The target is a rhodanese-like domain-containing protein from Gammaproteobacteria.

Target sequence: MPEGNYAGDLTCQEAWDVLTNDPTAVLVDVRTRIEWQLIGKPDLASVNKEPLYLQWVTMEGINPHFIEELKAQLVEKGVARDAPIIFMCQSGGRSRMSAMQCMEQGYSNCYNLAEGFEGALDEQQHRNSINGWKVAGLPWTQS

Starting binder: DKKEEKRKRALNMILYYEWQMDIIEDVKWKRKKGKDKPITDEKIEEVLDEFEEEMKKRGVFPNFKKGYEIYKKYKKKKKKNKKQ

Structure prediction before any mutation:
Amino acid sequence: MPEGNYAGDLTCQEAWDVLTNDPTAVLVDVRTRIEWQLIGKPDLASVNKEPLYLQWVTMEGINPHFIEELKAQLVEKGVARDAPIIFMCQSGGRSRMSAMQCMEQGYSNCYNLAEGFEGALDEQQHRNSINGWKVAGLPWTQS
Amino acid sequence: DKKEEKRKRALNMILYYEWQMDIIEDVKWKRKKGKDKPITDEKIEEVLDEFEEEMKKRGVFPNFKKGYEIYKKYKKKKKKNKKQ
Repeated sequence: MPEGNYAGDLTCQEAWDVLTNDPTAVLVDVRTRIEWQLIGKPDLASVNKEPLYLQWVTMEGINPHFIEELKAQLVEKGVARDAPIIFMCQSGGRSRMSAMQCMEQGYSNCYNLAEGFEGALDEQQHRNSINGWKVAGLPWTQS
Repeated sequence: DKKEEKRKRALNMILYYEWQMDIIEDVKWKRKKGKDKPITDEKIEEVLDEFEEEMKKRGVFPNFKKGYEIYKKYKKKKKKNKKQ
């Protein structure tokens, strides 16, 4: 696993505060489409934002088009090089790697939402009990 | 080595497929057991259709609906053997 720099880990509440208080901040959800559709999606409507969606892992393994697609989405949305960019996955692994990759591309404030959407496994190997977007009481939708 | 790279790609595809199918089955089970709206066969078909369309964009055309049925049968056999 490559070691690299990123701006740091955030809890879900810290990420929410950044998204609420900084109009330039964005959230990038790097889970799979099936996770988005069935596990649920963060809802940023109350802070007048829409998450960016880009899978870190595809059937090819690590998404070979991740960097080019990420840059295309960031440019299209006008995301400044110093804007806070918060990466989120299930529980912080994929999103840490995504933040490192984004930093390598010249974005200076790439954060990892360490708790993720579903959070850590508890003693019974269940999620959504210790931490995570849903446990934090943040807005989300499911199909 | 091209042979080794081809084998790694095939393995990644299988592992990714199993991972996504595990998510579908887990959600299906949890919604059936919980208070959330049950997930319908129609919704599963919709999700699988969209998954297939994503794969077409990446140049892969597996038969996910057939594979999902085979995967479900495999998981049932595994569950049955554990209960012995």

All structures and binding effects here are inferred by computation, not observed in experiments.

## Mutant 1: Y16F

The model's output for Y16F is impaired binding. In the binder's first helix, either ring lies against target T32, V57, T58 and M59, but only tyrosine can hydrogen-bond to target Q55. Binder R31 also loses its hydrogen bonds to the target backbone, so the cost may not be purely local. The starting sequence remains the working design.

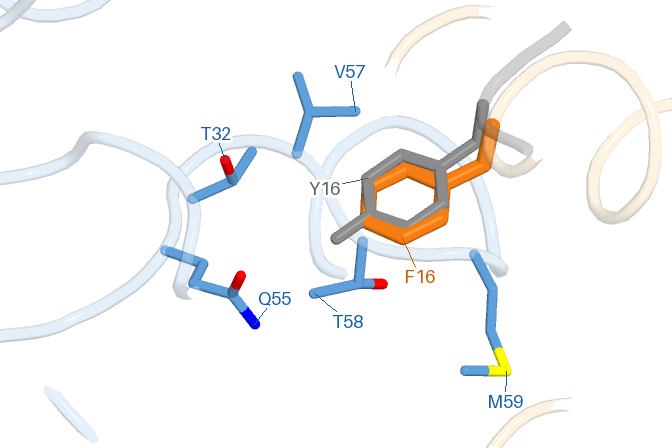
Y16F, with the old side chain in gray, the new one in orange and target T32, Q55, V57, T58 and M59 in blue. Here and below, any dashes link polar atoms that lie close in one sampled model; the text goes by what most predictions agree on, which may be fewer bonds.

## Mutant 2: Q20T

Q20T behaves in the model much like the working design, and is not adopted. The shorter side chain in helix 1 still touches target I34 but gives up the hydrogen bond to target T32. Nearby packing rearranges, perhaps in compensation.

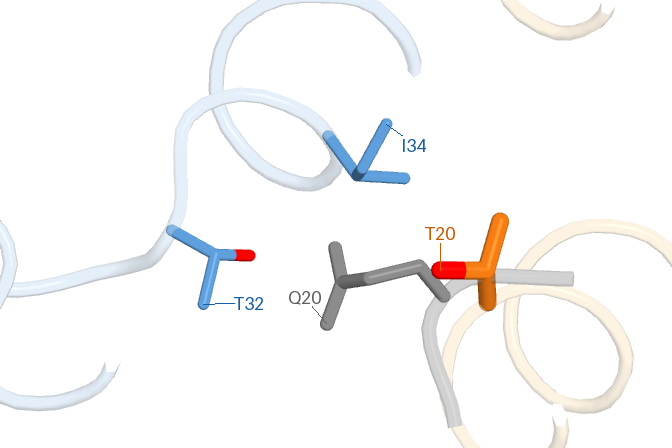
Q20T beside target T32 and I34.

## Mutant 3: K37P

For this binder, K37P is predicted to help binding. The lysine, in the loop after helix 1, has no stable partner, whereas proline rests on target W140 and hydrogen-bonds through its backbone to target Q142. Its ring suits an aromatic face and may stiffen the loop.

Binder W29 also gains contact with target H126, and binder K30 forms a salt bridge with target E118, although binder R31 releases the target backbone. K37P joins the working design.

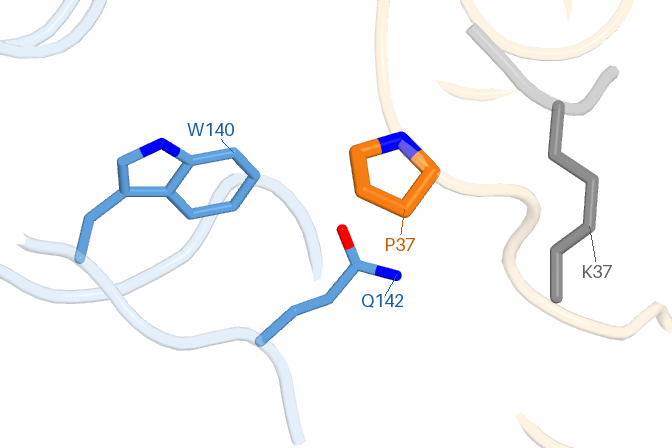
K37P with target W140 and Q142, the old binder superimposed on the new pose.

## Mutant 4: Y17L

Following Y17L, the target is expected to be bound far more weakly than by the working design. Neither residue at this helix 1 position makes steady target contact, and the separation of binder I24 from target L38 hardly explains so large a drop. The tyrosine, which stays, may support the binder's own fold.

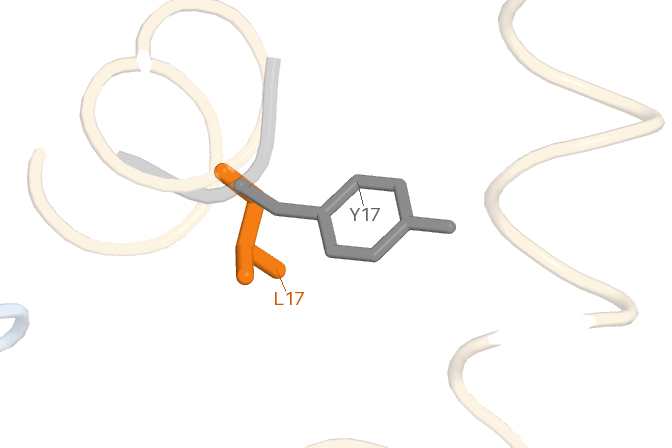
Y17L, with no target residue near enough to draw.

## Mutant 5: D36T

From what the model says, D36T likely diminishes binding. In the working design this loop aspartate hydrogen-bonds to target N128 and forms a salt bridge with target K134. Threonine does neither, plausibly because both rely on the carboxylate. D36 is retained.

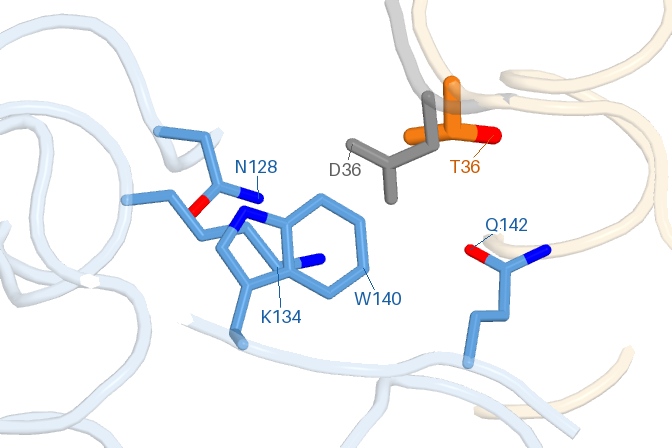
D36T among target N128, K134, W140 and Q142.

## Mutant 6: R9H/Y16F/R58S

In silico, the affinity of R9H/Y16F/R58S is on par with the working design, which stands. Position 9 in helix 1 remains unengaged, and F16 keeps the ring contacts without the bond to target Q55. In helix 2, serine gives up the salt bridge to target E60 and only grazes target M59. The contacts do not explain why these losses are tolerated together.

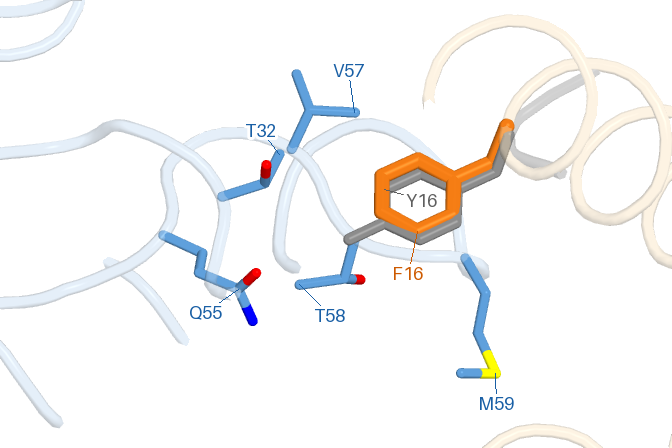
Y16F beside target T32, Q55, V57, T58 and M59.

## Mutant 7: R9Q/Y16A/V27L

The model returns severely impaired binding for R9Q/Y16A/V27L, and cannot place the binder reliably. All three mutations lie in helix 1. Alanine removes the ring covering target T32 and V57 through M59, while leucine enlarges a side chain that meets target L38 and I39. The missing ring is a reasonable suspect, but no mutation is isolated, and all are discarded.

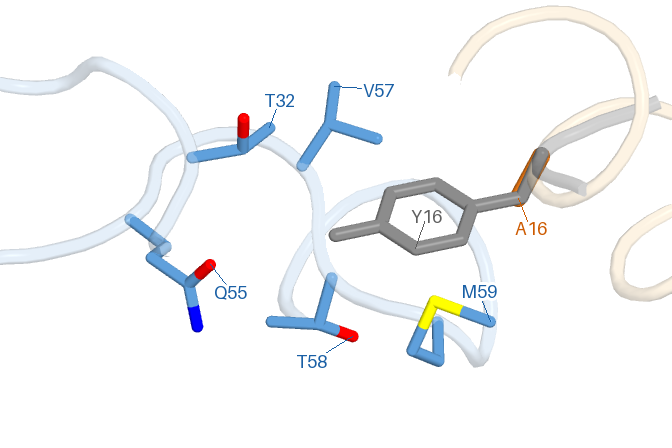
Y16A with target T32, Q55, V57, T58 and M59.

## Mutant 8: Q20M/K43R/I44L

Q20M/K43R/I44L is modelled as a badly compromised binder and is dropped. Helix 2 actually gains contacts: R43 hydrogen-bonds to target S143, and L44 sits more fully against target L38. However, M20 lacks the hydrogen bond to target T32, binder W19 leaves that same residue, and binder Y16 loses target Q55 and V57. Disruption along helix 1 may outweigh the gains, though no single mutation can be blamed.

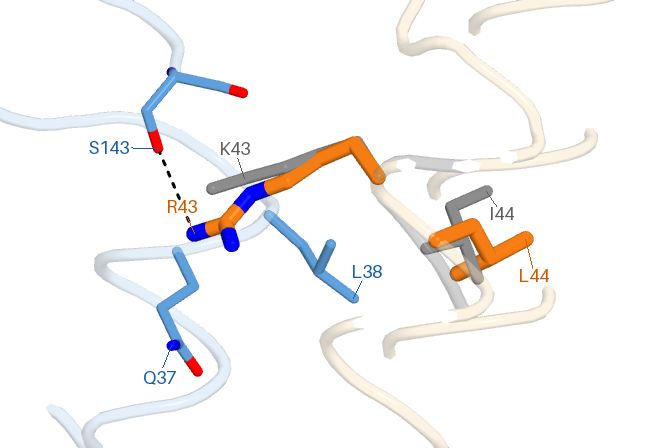
K43R and I44L near target Q37, L38 and S143.

## Mutant 9: R9K

R9K is predicted to hinder binding, so arginine stays. Lysine brushes target M59 from a previously unengaged position, while the distant binder P37 loses its backbone hydrogen bond to target Q142. The contacts offer no clear link between these changes.

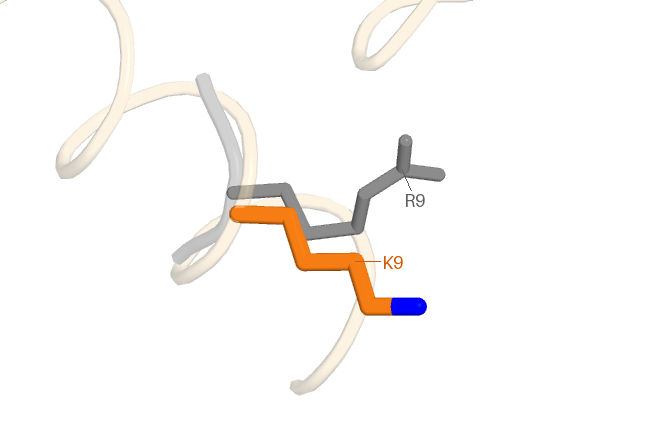
R9K, with no target residue close enough to show.

## Mutant 10: P37N

After P37N, the target is expected to be bound less well. Asparagine leaves target W140 and only skims Q142, and the binder's salt bridges to target E118 and K134 disappear. This supports the idea that proline organizes the surrounding loop, and it is kept.

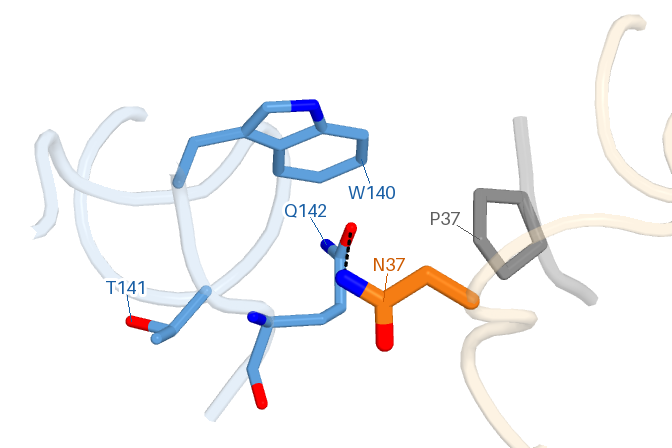
P37N beside target W140, T141 and Q142.

## Mutant 11: W29F

According to the model, W29F likely weakens binding. The smaller ring, late in helix 1, no longer reaches target H126, and binder V27 comes away from target L38 and I39. Tryptophan may hold this end of the helix in place, and it remains.

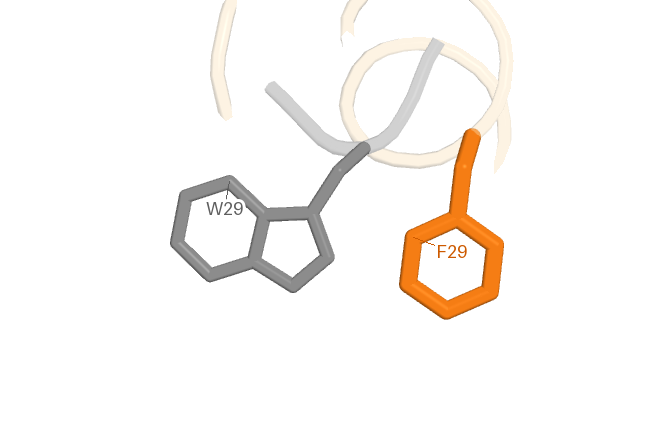
W29F, with the old binder overlaid on the new pose and no target residue near enough to draw.

## Mutant 12: Y16F/M55Y/K78R

The computed affinity of Y16F/M55Y/K78R improves over the working design. F16 keeps its packing without the bond to target Q55, Y55 in helix 2 takes over methionine's contact with target M59, and position 78 in helix 3 stays off the interface.

Aromatic rings pair well with methionine, so Y55 is a plausible contributor, particularly as Y16F alone fares worse in the starting binder. Still, the contacts show no obvious gain and the credit cannot be assigned. All three mutations enter the working design.

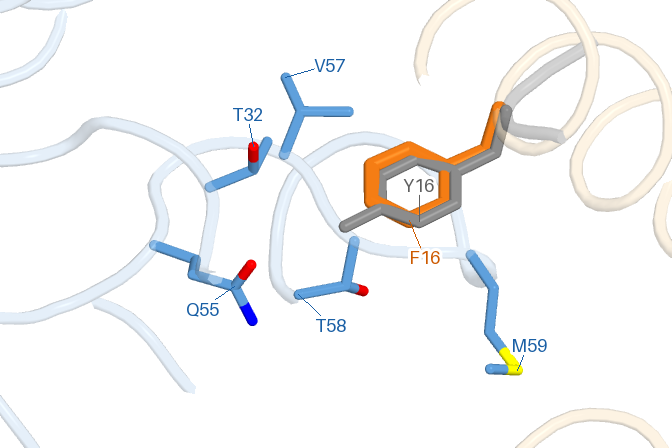
Y16F against target T32, Q55, V57, T58 and M59.

## Mutant 13: I39L

The model's verdict on I39L is impaired binding. The binder's loop isoleucine touches target L38 and Q142, but leucine keeps only L38 and the pose shifts. Despite new polar contacts elsewhere, binder N12 and W29 leave target E60 and H126, respectively. Isoleucine's branching may help set the binding geometry, and it is retained.

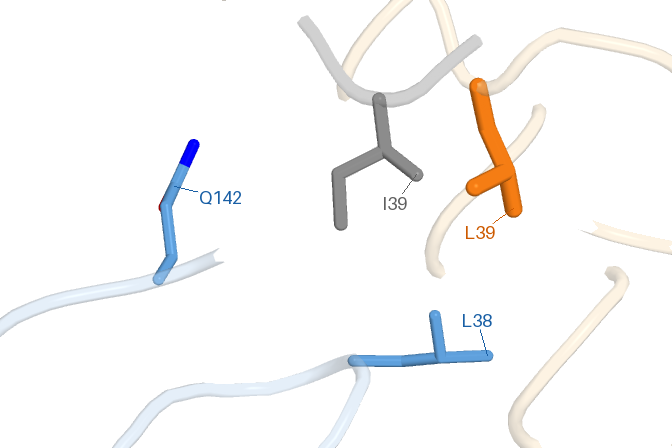
Binder I39L with target L38 and Q142.

## Mutant 14: M13A/F16Y/W19K

M13A/F16Y/W19K behaves as a compromised binder in the prediction and is set aside. In helix 1, A13 trades packing against target M59 for a backbone hydrogen bond, and Y16 recovers the bond to target Q55. K19 loses the tryptophan's contacts with target T32, V57 and R94. A positive charge may be unwelcome near that arginine, although its effect is not isolated.

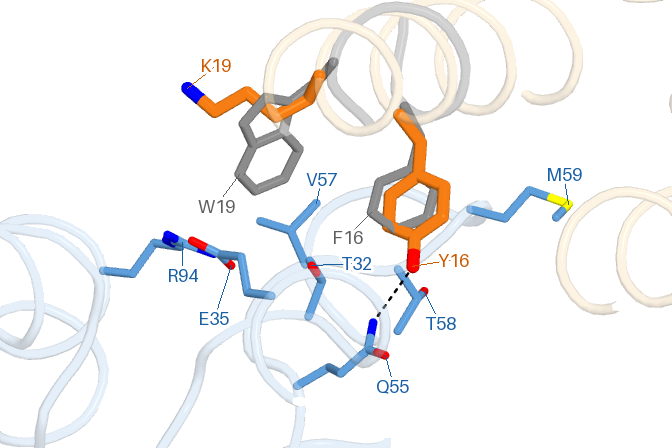
F16Y and W19K among target T32, E35, Q55, V57, T58, M59 and R94.

## Mutant 15: D26R

For this binder, D26R is computed to hinder binding. The helix 1 aspartate sits near target E118, and reversing its charge removes that like-charge pairing. Yet arginine merely grazes target Q125, binder K30 loses its salt bridge to E118, and binder V27 leaves target L38 and I39. These losses apparently outweigh any relief, so D26 stays.

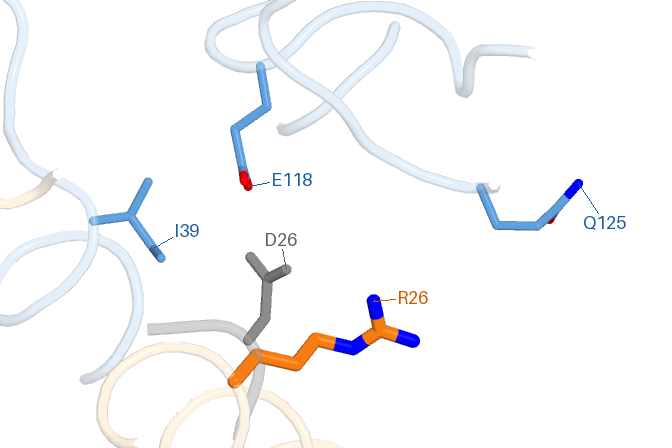
D26R near target I39, E118 and Q125.

## Mutant 16: W19F

Following W19F, the target is predicted to be held less tightly. Phenylalanine touches target T32, V57 and R94 just as tryptophan does, so the contacts alone give no explanation. The larger indole, which is kept, may cover this patch more completely.

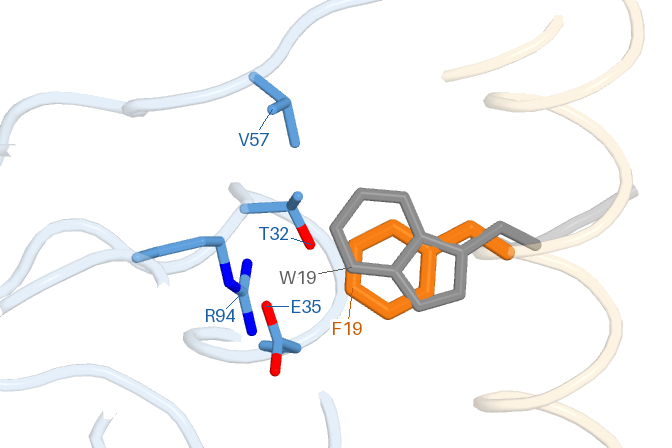
W19F with target T32, E35, V57 and R94.

## Mutant 17: W19F/D36M/N81K

The model suggests that W19F/D36M/N81K likely diminishes binding. F19 again keeps the same partners, M36 exchanges the salt bridge with target K134 for glancing contacts, and position 81 in helix 3 remains unengaged. The result agrees with the single mutations at 19 and 36, and the working design is unchanged.

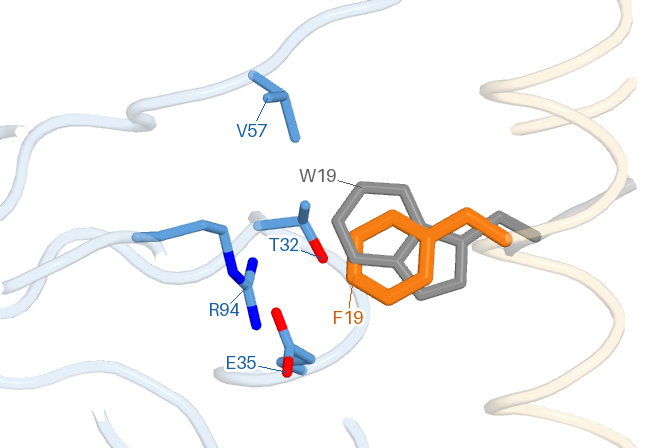
W19F beside target T32, E35, V57 and R94.

## Mutant 18: W29S

In silico, the affinity of W29S declines relative to the working design, so tryptophan stays. Like phenylalanine, serine loses target H126. Binder V27 also parts from target I39, and binder K30 from target E118, again suggesting that the indole steadies its neighbors.

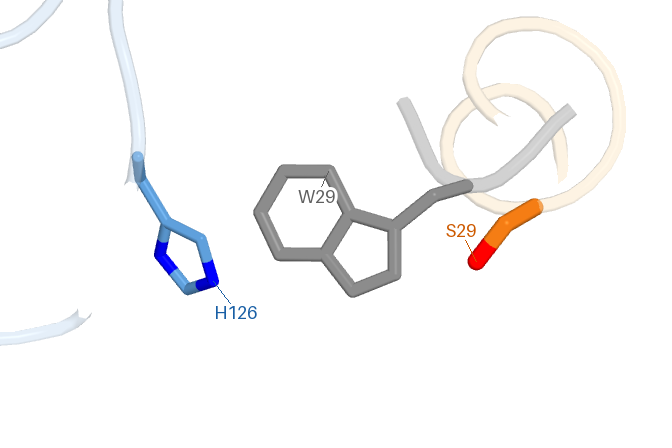
W29S with target H126.

## The final design and what the target wants

The best design of the run is mutant 12, which carries Y16F/K37P/M55Y/K78R relative to the start. It is predicted to bind better than the starting binder, with a confidently modelled interface.

Final binder: DKKEEKRKRALNMILFYEWQMDIIEDVKWKRKKGKDPPITDEKIEEVLDEFEEEYKKRGVFPNFKKGYEIYKKYKKKRKKNKKQ

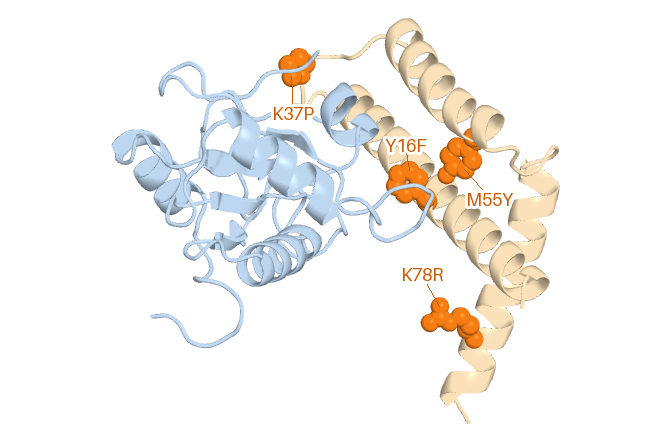
The final complex, with the target in pale blue, the binder in pale orange and side chains that differ from the start as orange spheres.

The predictions favor an interface carried by the binder's first helix and the loop after it. Position 16 appears to need an aromatic ring over target T32 and V57 through M59, with the hydroxyl dispensable in some combinations. Tryptophan is preferred at 19, against target T32, V57 and R94, and at 29, against target H126. Between them, binder Q20 hydrogen-bonds to target T32, though threonine serves about as well, and binder I23, I24 and V27 cover the hydrophobic target residues I34, L38 and I39.

In the loop, the predictions favor aspartate at 36 for target K134, proline at 37 for target W140, and isoleucine at 39 for target L38 and Q142. Tyrosine at 55, against target M59, is supported only as part of a combination.

They argue against shrinking either tryptophan, neutralizing binder D36, replacing the proline, or putting arginine at 26 simply to match a nearby charge. Binder R9 and Y17 also call for caution, since mutations there lower predicted binding even though neither holds a steady contact with the target.